Designing an antibody against ribosomal protein uL23

A phenylalanine ends the chain of bacterial large ribosomal subunit protein uL23, offering a binder both an aromatic ring to bury and backbone atoms to hydrogen-bond. The binder here is an antibody Fv. All structures and binding outcomes below are computer predictions, not measurements.

Target: MAQHLRTPQDVVEKFWFTERTNMLQEDEGRYAFKVDLRANKAQIKNAIESIFKVKVDNVRVMNVPGKIRRVRVRAGSTPHWKKAIVKLKPGYTIEF

Starting design: VH: QVQLVQSGAEVKKPGASVKVSCKASGYDITDYSINWVRQAPRQGLEWMGMIFPRFDVKRYAQKFKDRVTMTRDTSTSTVYMELSSLRSEDTAVYYCARSEILDGHPAMLYWGQGTLVTVSS VL: DIVMTQTPLSLSVTPGQPASISCRSSESVSDSNGYNRLYWYLHKPGQPPQLLIYLASKRASGVPDRFSGSGSGTDFTLKISRVEAEDVGVYYCMQKRNNISTFGGGTKVEIK

This is the structural model for those sequences.
């Protein structure tokens, strides 16, 4: 079956959380996610708003190339993935 | 109707582990966090940690971070709390609690019935 | 983790009289939007905890208006304008900053 982005859950794969990014999130209202490679900014915005019940101001996307892995007898790389930086409108936060 | 049903009471010896389950119904468990809160006899409430099942986002209170593991199984709508290296002071009633979003902020609103864990030699 | 200190440890209140419970945090619990991330719970024997107040001052659904919360930053108060028999239990403040929650030590309220 062809992969379709049918639900917000299909679009957002991972919340990109670190101690440093958590501090910046509280100060700037910006949140990092791993998203489906096929997702565009509008799909990401709608997914985040639906999942977290927030309003999004803007979305920036970056295609992150795979890293070269050191394996004993063969070279390989991790899969490409897409990172989204989502800024929320004032008055909104993403909390768990 | 949101409902949280926890596994039954357990008796454990010091040094063992316990794994308490919390089965959710009436909603999609990937949409809301589950918190674990305990109360030892004659003690106050203690927040142990939380899990957000969709992304497996976990936060643990500093006191428990080296001994607690929270997991989920979205196919059975169940979350788990495992506490290892049990001590007698871990004797408590353990609650799971689902957050609700109130004015854009999660608050623990729906609670399980509690699970008594007794640690005795 | 942020430490929450409640006073008093217990209250014995004549029915119909007011009660006041204080909660102080070791750090500000205000978020970047100015919301105070502070919550009040009531724990009655034999029942799970019950949410009373969220975001310092907002009553949860079904909570009588005799309960009110106030405060900001690090200092917060729960007031019961007229204590009733059903208000007996242990009251807890709780903060939730950076997805880490911390309960205060609790305040036992009883009727004399």
């Amino acid at each position: 079956m062809a992969q379709h982005l049918r639900t917000p859950q299909d679009v957002v794969e991972k919340f990109w959380f670190t101690e440093r990014t958590n501090m910046l999130q509280e100060d700037e209202g910006r949140y990092a996610f791993k998203v489906d490679l096929r997702a565009n900014k509008a799909q990401i915005k709608n997914a985040i708003e639906s999942i977290f019940k927030v309003k999004v101001d803007n979305v920036r996307v970056m295609n992150v190339p795979g890293k070269i892995r050191r394996v004993r007898v063969r070279a390989g790389s991790t899969p490409h993935w897409k990172k989204a930086i989502v800024k929320l409108k004032p008055g909104y936060t993403i909390e768990f | 109707q949101v409902q949280l049903v926890q596994s039954g009471a357990e008796v454990k010896k010091p040094g063992a582990s316990v794994k308490v389950s919390c089965k959710a119904s009436g909603y999609d468990i990937t949409d809301y966090s589950i918190n674990w809160v305990r109360q030892a006899p004659r003690q106050g409430l203690e927040w142990m940690g939380m899990i957000f099942p969709r992304f497996d986002v976990k936060r643990y209170a500093q006191k428990f971070k080296d001994r607690v593991t929270m997991t989920r199984d979205t196919s059975t709508s169940t979350v788990y709390m495992e506490l290892s290296s049990l001590r007698s002071e871990d004797t408590a009633v353990y609650y799971c609690a689902r957050s609700e979003i109130l004015d854009g902020h999660p608050a623990m609103l729906y609670w399980g019935q509690g699970t008594l864990v007794t640690v005795s030699s | 983790d942020i430490v929450m200190t409640q006073t008093p440890l217990s209250l014995s209140v004549t029915p119909g009289q007011p009660a006041s419970i204080s909660c102080r945090s070791s750090e500000s619990v205000s978020d970047s939007n100015g919301y105070n991330r502070l919550y009040w719970y009531l724990h009655k024997p034999g029942q799970p905890p019950q949410l009373l107040i969220y975001l310092a001052s907002k009553r949860a659904s079904g909570v009588p208006d005799r309960f009110s919360g106030s405060g900001s930053g690090t200092d917060f108060t729960l007031k019961i304008s007229r204590v009733e028999a059903e208000d007996v239990g242990v009251y807890y403040c709780m903060q939730k900053r950076n997805n880490i929650s911390t309960f205060g030590g609790g305040t036992k309220v009883e009727i004399k």

H: and L: mark the antibody's heavy and light chains, and unprefixed residues belong to the target. Numbering is sequential along each chain.

At the start, H:Ser33, H:Met50, H:Phe52, H:Val57 and H:Pro106 surround that phenylalanine, Phe96, while L:Lys96 and L:Asn99 hydrogen-bond to its backbone. This design is the first running best, and each candidate is built from and compared with the running best.

Candidate 1 changes H:serine 33 to phenylalanine, H:arginine 54 to histidine, H:arginine 59 to alanine and L:arginine 97 to asparagine, and scores far below the start. No reliable pose emerges. Crowding Phe96 or losing the salt bridge from L:Arg97 to Glu26 could be responsible.

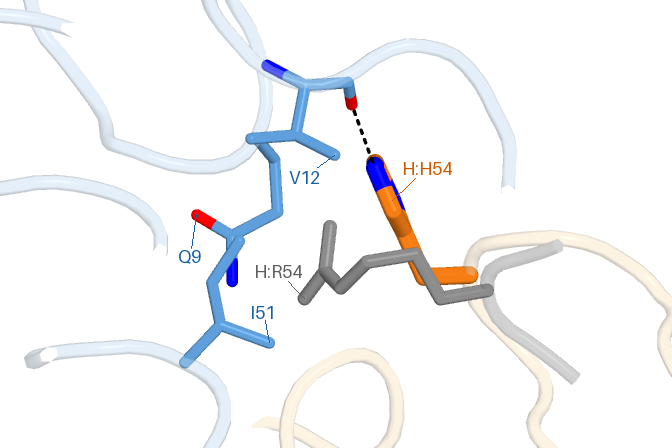
H:arginine 54 to histidine near Gln9 and Ile51, with the old side chain gray, the new orange and the target blue. Only one of the repeated predictions is pictured each time, with dashes for its possible hydrogen bonds; the text goes by what most predictions agree on, which may be fewer bonds.

Candidate 2, with H:arginine 54 to glycine, L:serine 32 to asparagine, L:lysine 96 to phenylalanine and L:arginine 97 to lysine, is computed to be unfavorable. Its placement is uncertain, but a phenylalanine side chain cannot replace lysine's hydrogen bond to Phe96.

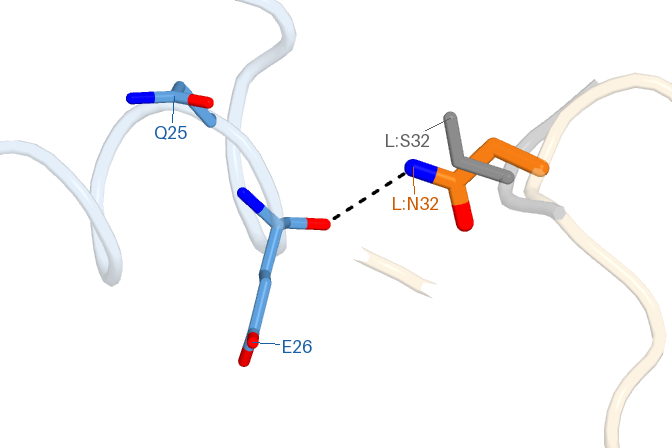
L:serine 32 to asparagine near Gln25 and Glu26.

Candidate 3 combines H:arginine 54 to alanine, H:valine 57 to isoleucine, H:glycine 104 to asparagine and L:arginine 37 to leucine. It is more likely to bind, by the model. In CDR-H3, H:Asn104 reaches Tyr92, where glycine only grazed Thr93. The larger H:Ile57 keeps Phe15 and Phe96, perhaps filling the space better. The arginines' contacts with Gln9 and Ile51 and the salt bridge to Glu95 disappear, so they seem dispensable. All four substitutions carry forward, with their separate effects unknown.

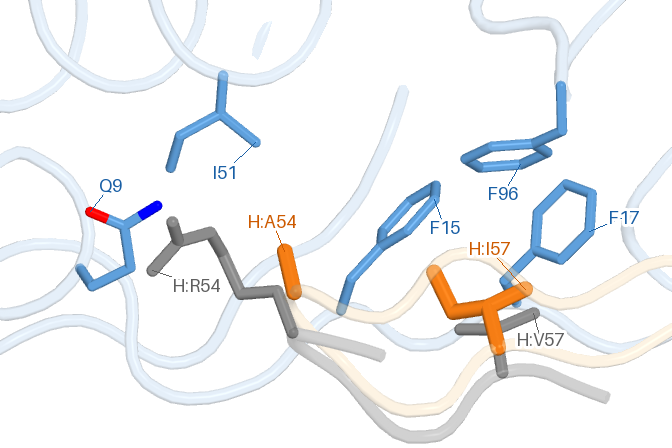
H:valine 57 to isoleucine and H:arginine 54 to alanine near Phe15, Ile51 and Phe96.

Candidate 4 takes H:serine 33 to glycine, H:arginine 59 to glycine, L:tyrosine 35 to arginine and L:arginine 97 to lysine, and scores far below the new running best. The pose is unresolved, though the glycines would remove side chains resting against Phe96 and Phe17.

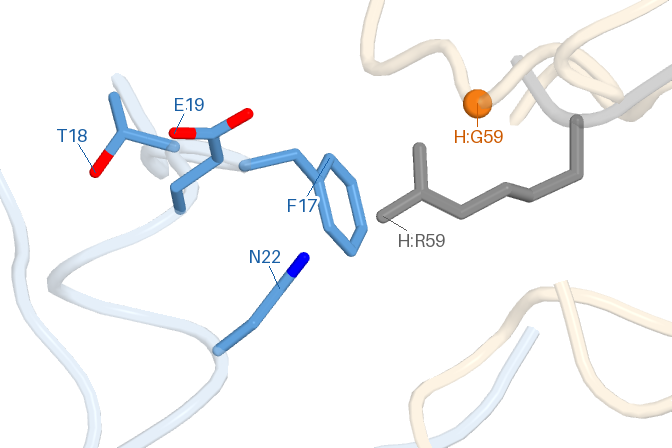
H:arginine 59 to glycine near Phe17.

With H:serine 33 to valine, H:asparagine 104 to methionine and H:proline 106 to asparagine, candidate 5 is computed to be strongly unfavorable. It has no dependable pose, possibly because packing on Tyr92, Glu95 and Phe96 is disturbed at once.

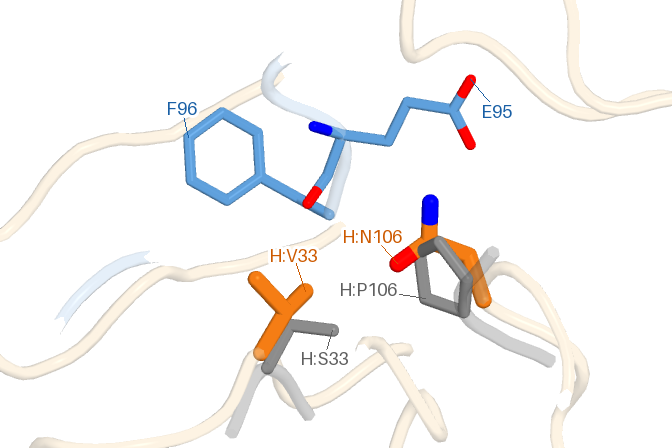
H:proline 106 to asparagine and H:serine 33 to valine, overlaid on the earlier pose near Glu95 and Phe96.

Candidate 6 changes H:aspartate 31 to serine, L:serine 32 to aspartate and L:asparagine 98 to serine, and scores below the running best. It loses H:Asp31's salt bridge to Lys53 and L:Ser32's hydrogen bond to the Glu26 backbone. Glu26 may also repel the new aspartate.

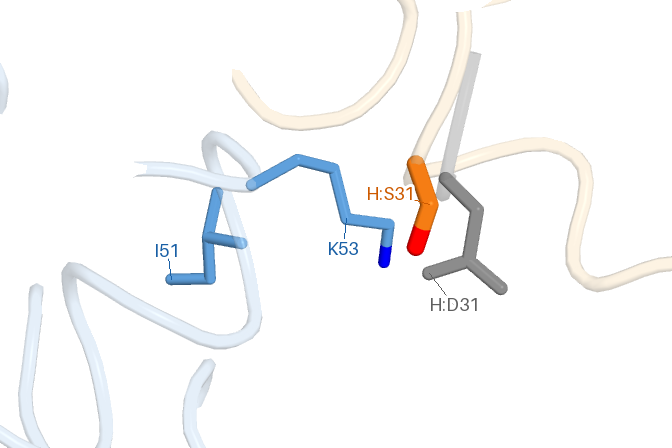
H:aspartate 31 to serine near Ile51 and Lys53.

Candidate 7 carries H:threonine 30 to isoleucine, H:isoleucine 57 to leucine, H:serine 99 to threonine and L:asparagine 98 to serine. The model finds it less likely to bind. H:Ile30 gains packing on Gln9, but H:Leu57 loses Phe15, suggesting that side-chain branching matters there.

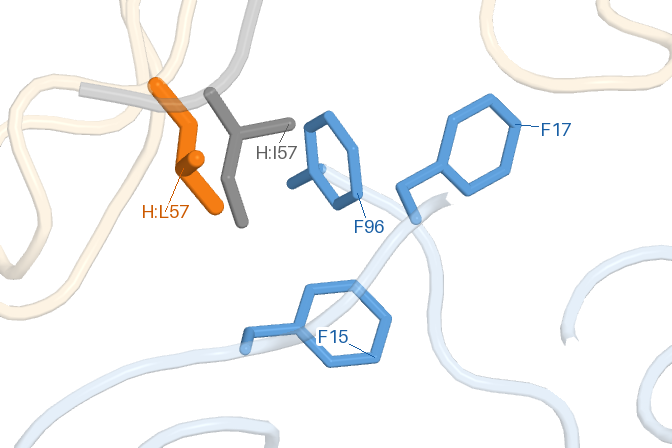
H:isoleucine 57 to leucine near Phe15, Phe17 and Phe96.

In candidate 8, H:phenylalanine 52 to methionine, H:arginine 59 to lysine, L:tyrosine 35 to valine and L:isoleucine 100 to threonine are together computed to be unfavorable. Lysine still meets Phe17. The CDR-H2 ring, however, spanned Ile51, Phe52 and Phe96, and methionine retains only Phe96, a plausible cost.

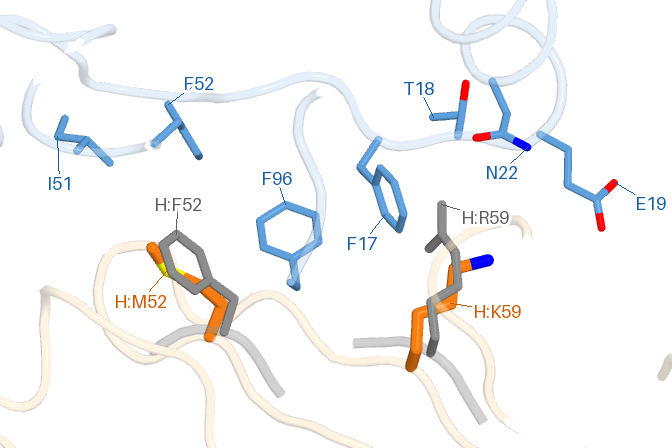
H:phenylalanine 52 to methionine and H:arginine 59 to lysine near Phe17, Phe52 and Phe96.

Candidate 9 introduces H:phenylalanine 52 to tryptophan, H:isoleucine 101 to glutamine, L:arginine 97 to histidine and L:asparagine 99 to tyrosine. It is much less likely to bind, by the model, which cannot place it confidently. Bigger rings may crowd Phe96, and mostly neutral histidine is a poor salt-bridge partner for Glu26.

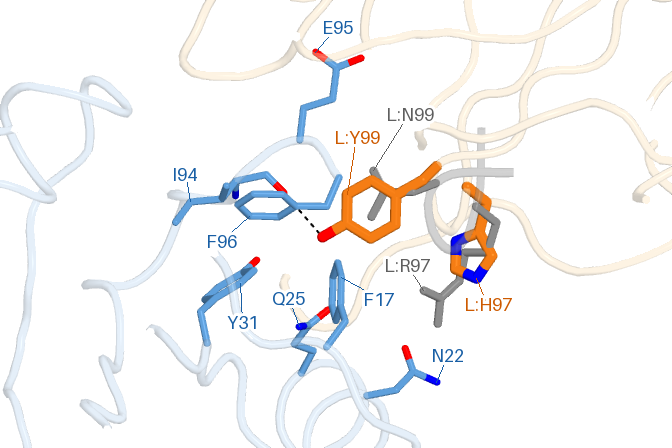
L:asparagine 99 to tyrosine and L:arginine 97 to histidine near Phe17, Gln25 and Phe96.

Candidate 10, with H:serine 33 to valine, H:isoleucine 101 to tyrosine, H:asparagine 104 to phenylalanine and L:asparagine 33 to tyrosine, scores far below the running best. Its geometry is uncertain. Every replacement adds bulk, and L:Asn33's hydrogen bond to the Gly91 backbone is probably lost.

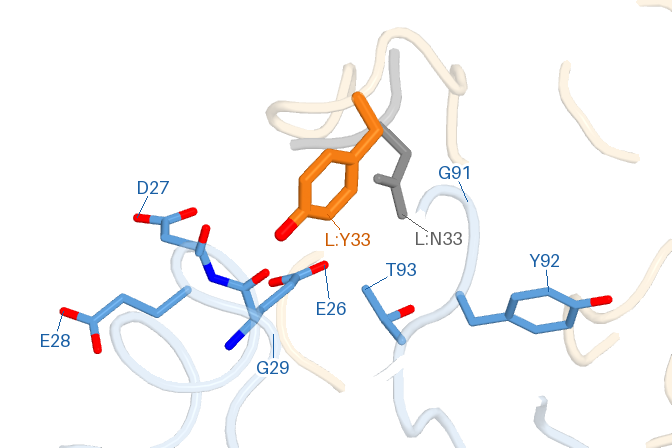
L:asparagine 33 to tyrosine, overlaid on the earlier pose near Gly91 and Tyr92.

Candidate 11 changes H:phenylalanine 52 to alanine, H:phenylalanine 55 to arginine and H:arginine 59 to phenylalanine. The computed effect is very unfavorable, with no trustworthy pose. Removing one ring and putting a charge in place of another presumably spoils the hydrophobic cover over Val12, Ile51 and Phe52.

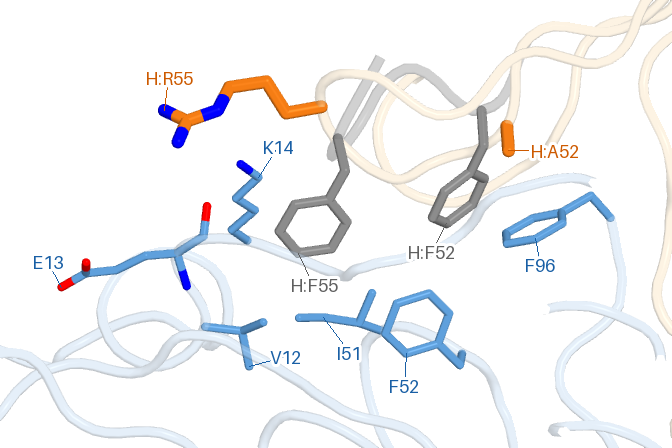
H:phenylalanine 55 to arginine and H:phenylalanine 52 to alanine, overlaid on the earlier pose near Val12, Ile51 and Phe52.

H:tyrosine 32 to phenylalanine, H:phenylalanine 52 to leucine and H:serine 99 to aspartate make up candidate 12, which scores far below the running best. No clear pose explains this, although it removes a ring from Phe96 and puts a negative charge nearby.

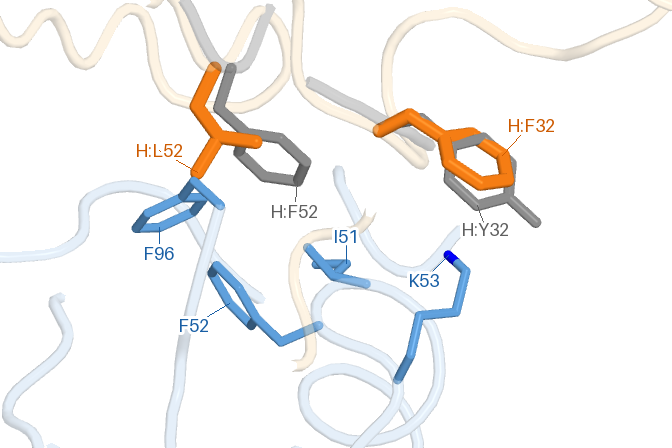
H:phenylalanine 52 to leucine and H:tyrosine 32 to phenylalanine, overlaid on the earlier pose near Lys53 and Phe96.

Candidate 13 takes H:serine 33 to tryptophan, L:leucine 37 to tryptophan and L:asparagine 99 to phenylalanine. By the model, binding is far less likely, and the pose is unsettled. Three large aromatics may not fit around Glu95 and Phe96, and phenylalanine lacks asparagine's hydrogen-bonding amide.

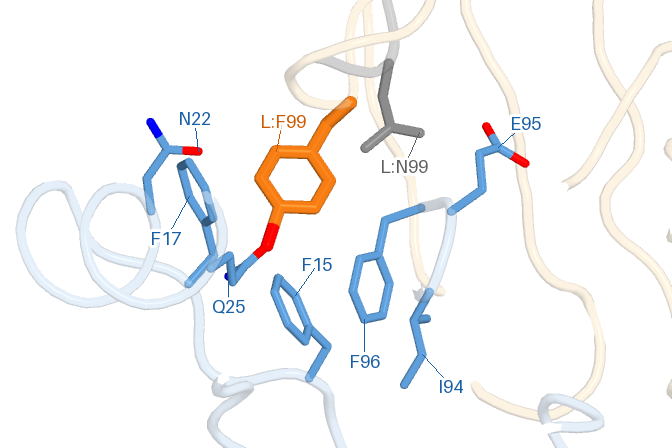
L:asparagine 99 to phenylalanine near Phe17 and Phe96.

Candidate 14 combines H:phenylalanine 55 to leucine, H:proline 106 to serine and L:asparagine 98 to leucine, and is computed to be favorable. Where proline only packed, H:Ser106 hydrogen-bonds to Glu95 through its own backbone and also to the backbone of Phe96. Proline has neither a backbone NH nor a hydroxyl to offer. H:Leu55 still covers Val12, Ile51 and Phe52, while L:Leu98 settles against Asn22 and Glu26, which asparagine only brushed. Any of the three may contribute, and all carry forward.

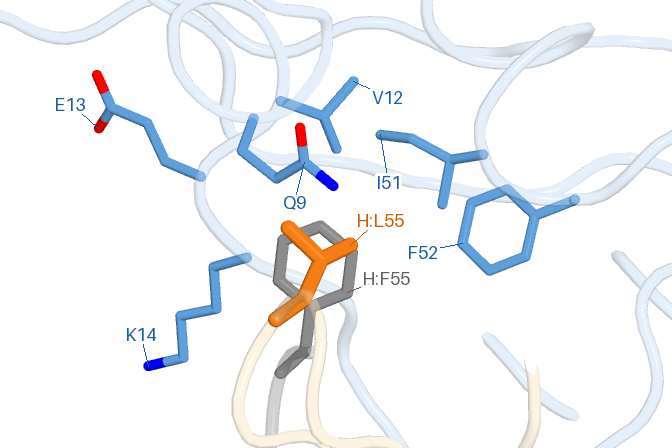
H:phenylalanine 55 to leucine near Val12, Ile51 and Phe52.

Candidate 15, with H:isoleucine 57 to leucine, L:aspartate 31 to glycine and L:leucine 37 to threonine, scores below this running best. It removes a like charge near Glu95, but H:Leu57 loses Phe17 and L:Asn33 loses its hydrogen bond to Tyr92, which may outweigh that relief.

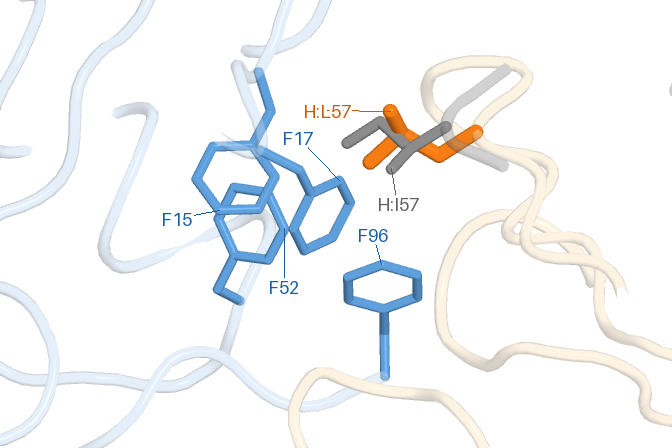
H:isoleucine 57 to leucine among Phe15, Phe17, Phe52 and Phe96.

Candidate 16 changes H:isoleucine 57 to valine, H:arginine 59 to threonine and L:arginine 97 to lysine, and is less likely to bind, by the model. All three keep their partners, so the contacts explain little, though H:Ser106 stops packing against Glu95.

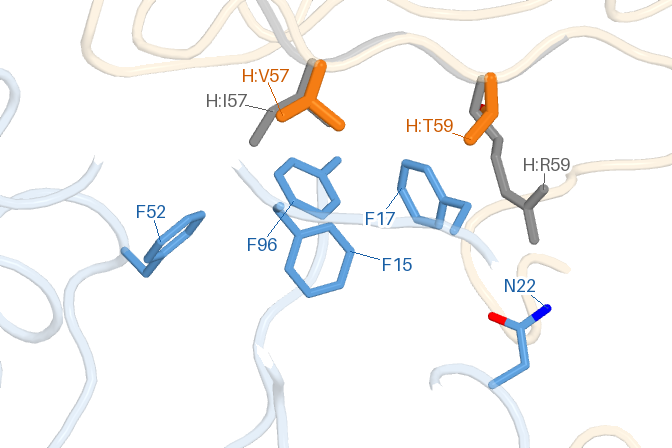
H:isoleucine 57 to valine and H:arginine 59 to threonine near Phe15, Phe17 and Phe96.

Candidate 17 brings H:lysine 58 to isoleucine, H:serine 106 to lysine and L:arginine 97 to lysine. It scores about level with the running best and is not kept. H:Lys106 retains the backbone hydrogen bond to Glu95 and L:Lys97 the salt bridge to Glu26, suggesting that these interactions matter more than residue identity.

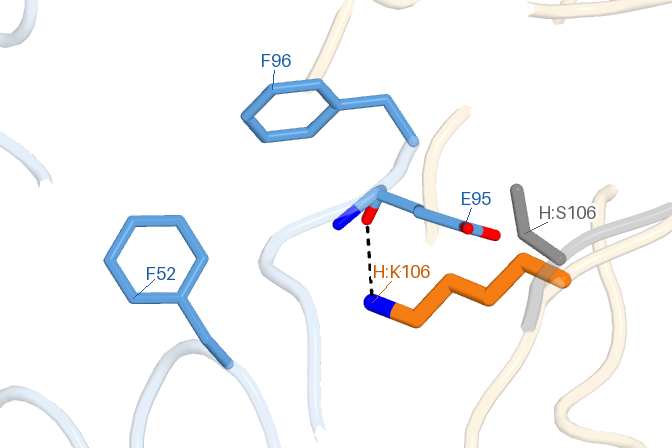
H:serine 106 to lysine near Glu95 and Phe96.

Candidate 18, with H:threonine 30 to tyrosine, H:asparagine 104 to leucine, L:leucine 98 to tyrosine and L:asparagine 99 to isoleucine, is computed to be strongly unfavorable. The pose shifts, and L:Tyr98 meets Arg20 instead of Asn22 and Glu26. H:Leu104 loses Tyr92 and Thr93, while L:Ile99 keeps its packing but drops the hydrogen bond to Phe96. New hydrogen bonds elsewhere apparently do not compensate.

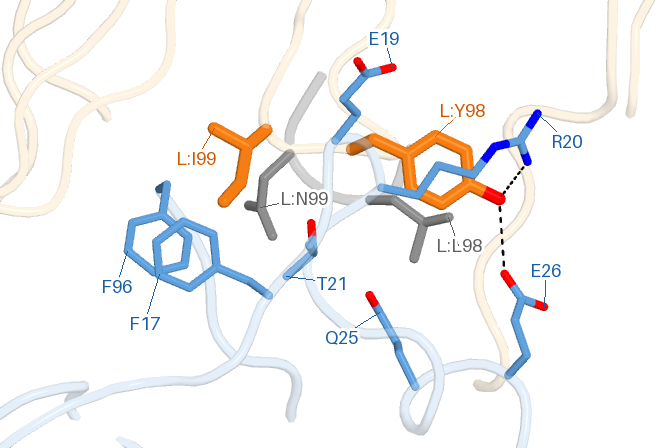
L:asparagine 99 to isoleucine and L:leucine 98 to tyrosine near Phe17, Arg20 and Phe96.

The overall best is candidate 14, which includes the substitutions of candidate 3. It scores far above the start, and its predicted interface is moderately confident.

Final design: VH: QVQLVQSGAEVKKPGASVKVSCKASGYDITDYSINWVRQAPRQGLEWMGMIFPALDIKRYAQKFKDRVTMTRDTSTSTVYMELSSLRSEDTAVYYCARSEILDNHSAMLYWGQGTLVTVSS VL: DIVMTQTPLSLSVTPGQPASISCRSSESVSDSNGYNLLYWYLHKPGQPPQLLIYLASKRASGVPDRFSGSGSGTDFTLKISRVEAEDVGVYYCMQKRLNISTFGGGTKVEIK

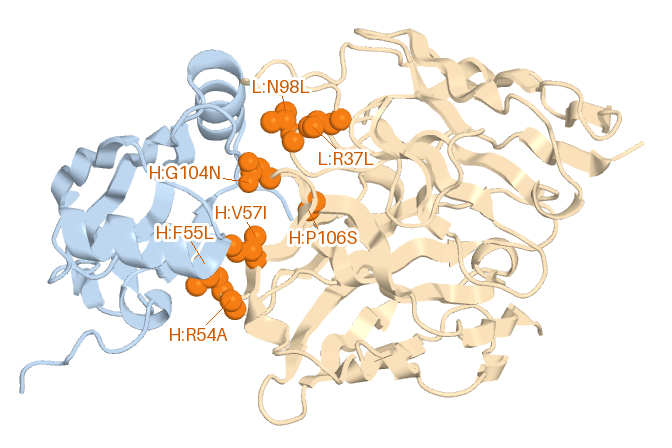
The final complex, with the target pale blue, the binder pale orange and side chains that differ from the start as orange spheres.

The predictions favor hydrophobic cover for Phe96 and the neighboring Val12, Phe15, Phe17, Ile51 and Phe52. Aromatic H:Phe52 and aliphatic H:Leu55 and H:Ile57 supply it, helped by H:Met50, small H:Ser33 and long H:Arg59. They also favor hydrogen bonds along the target's tail, Gly91 to Phe96, from H:Asn104, L:Asn33, L:Lys96, L:Asn99 and serine or lysine at H:106. At the rim, acidic H:Asp31 pairs with Lys53, and arginine or lysine at L:97 pairs with Glu26, beside L:Leu98.

Because substitutions always come in groups, the cautions are inferences: avoid bulk at H:33, replacing H:Phe52, leucine at H:57, and trading the tail's hydrogen-bonding partners for hydrophobic side chains.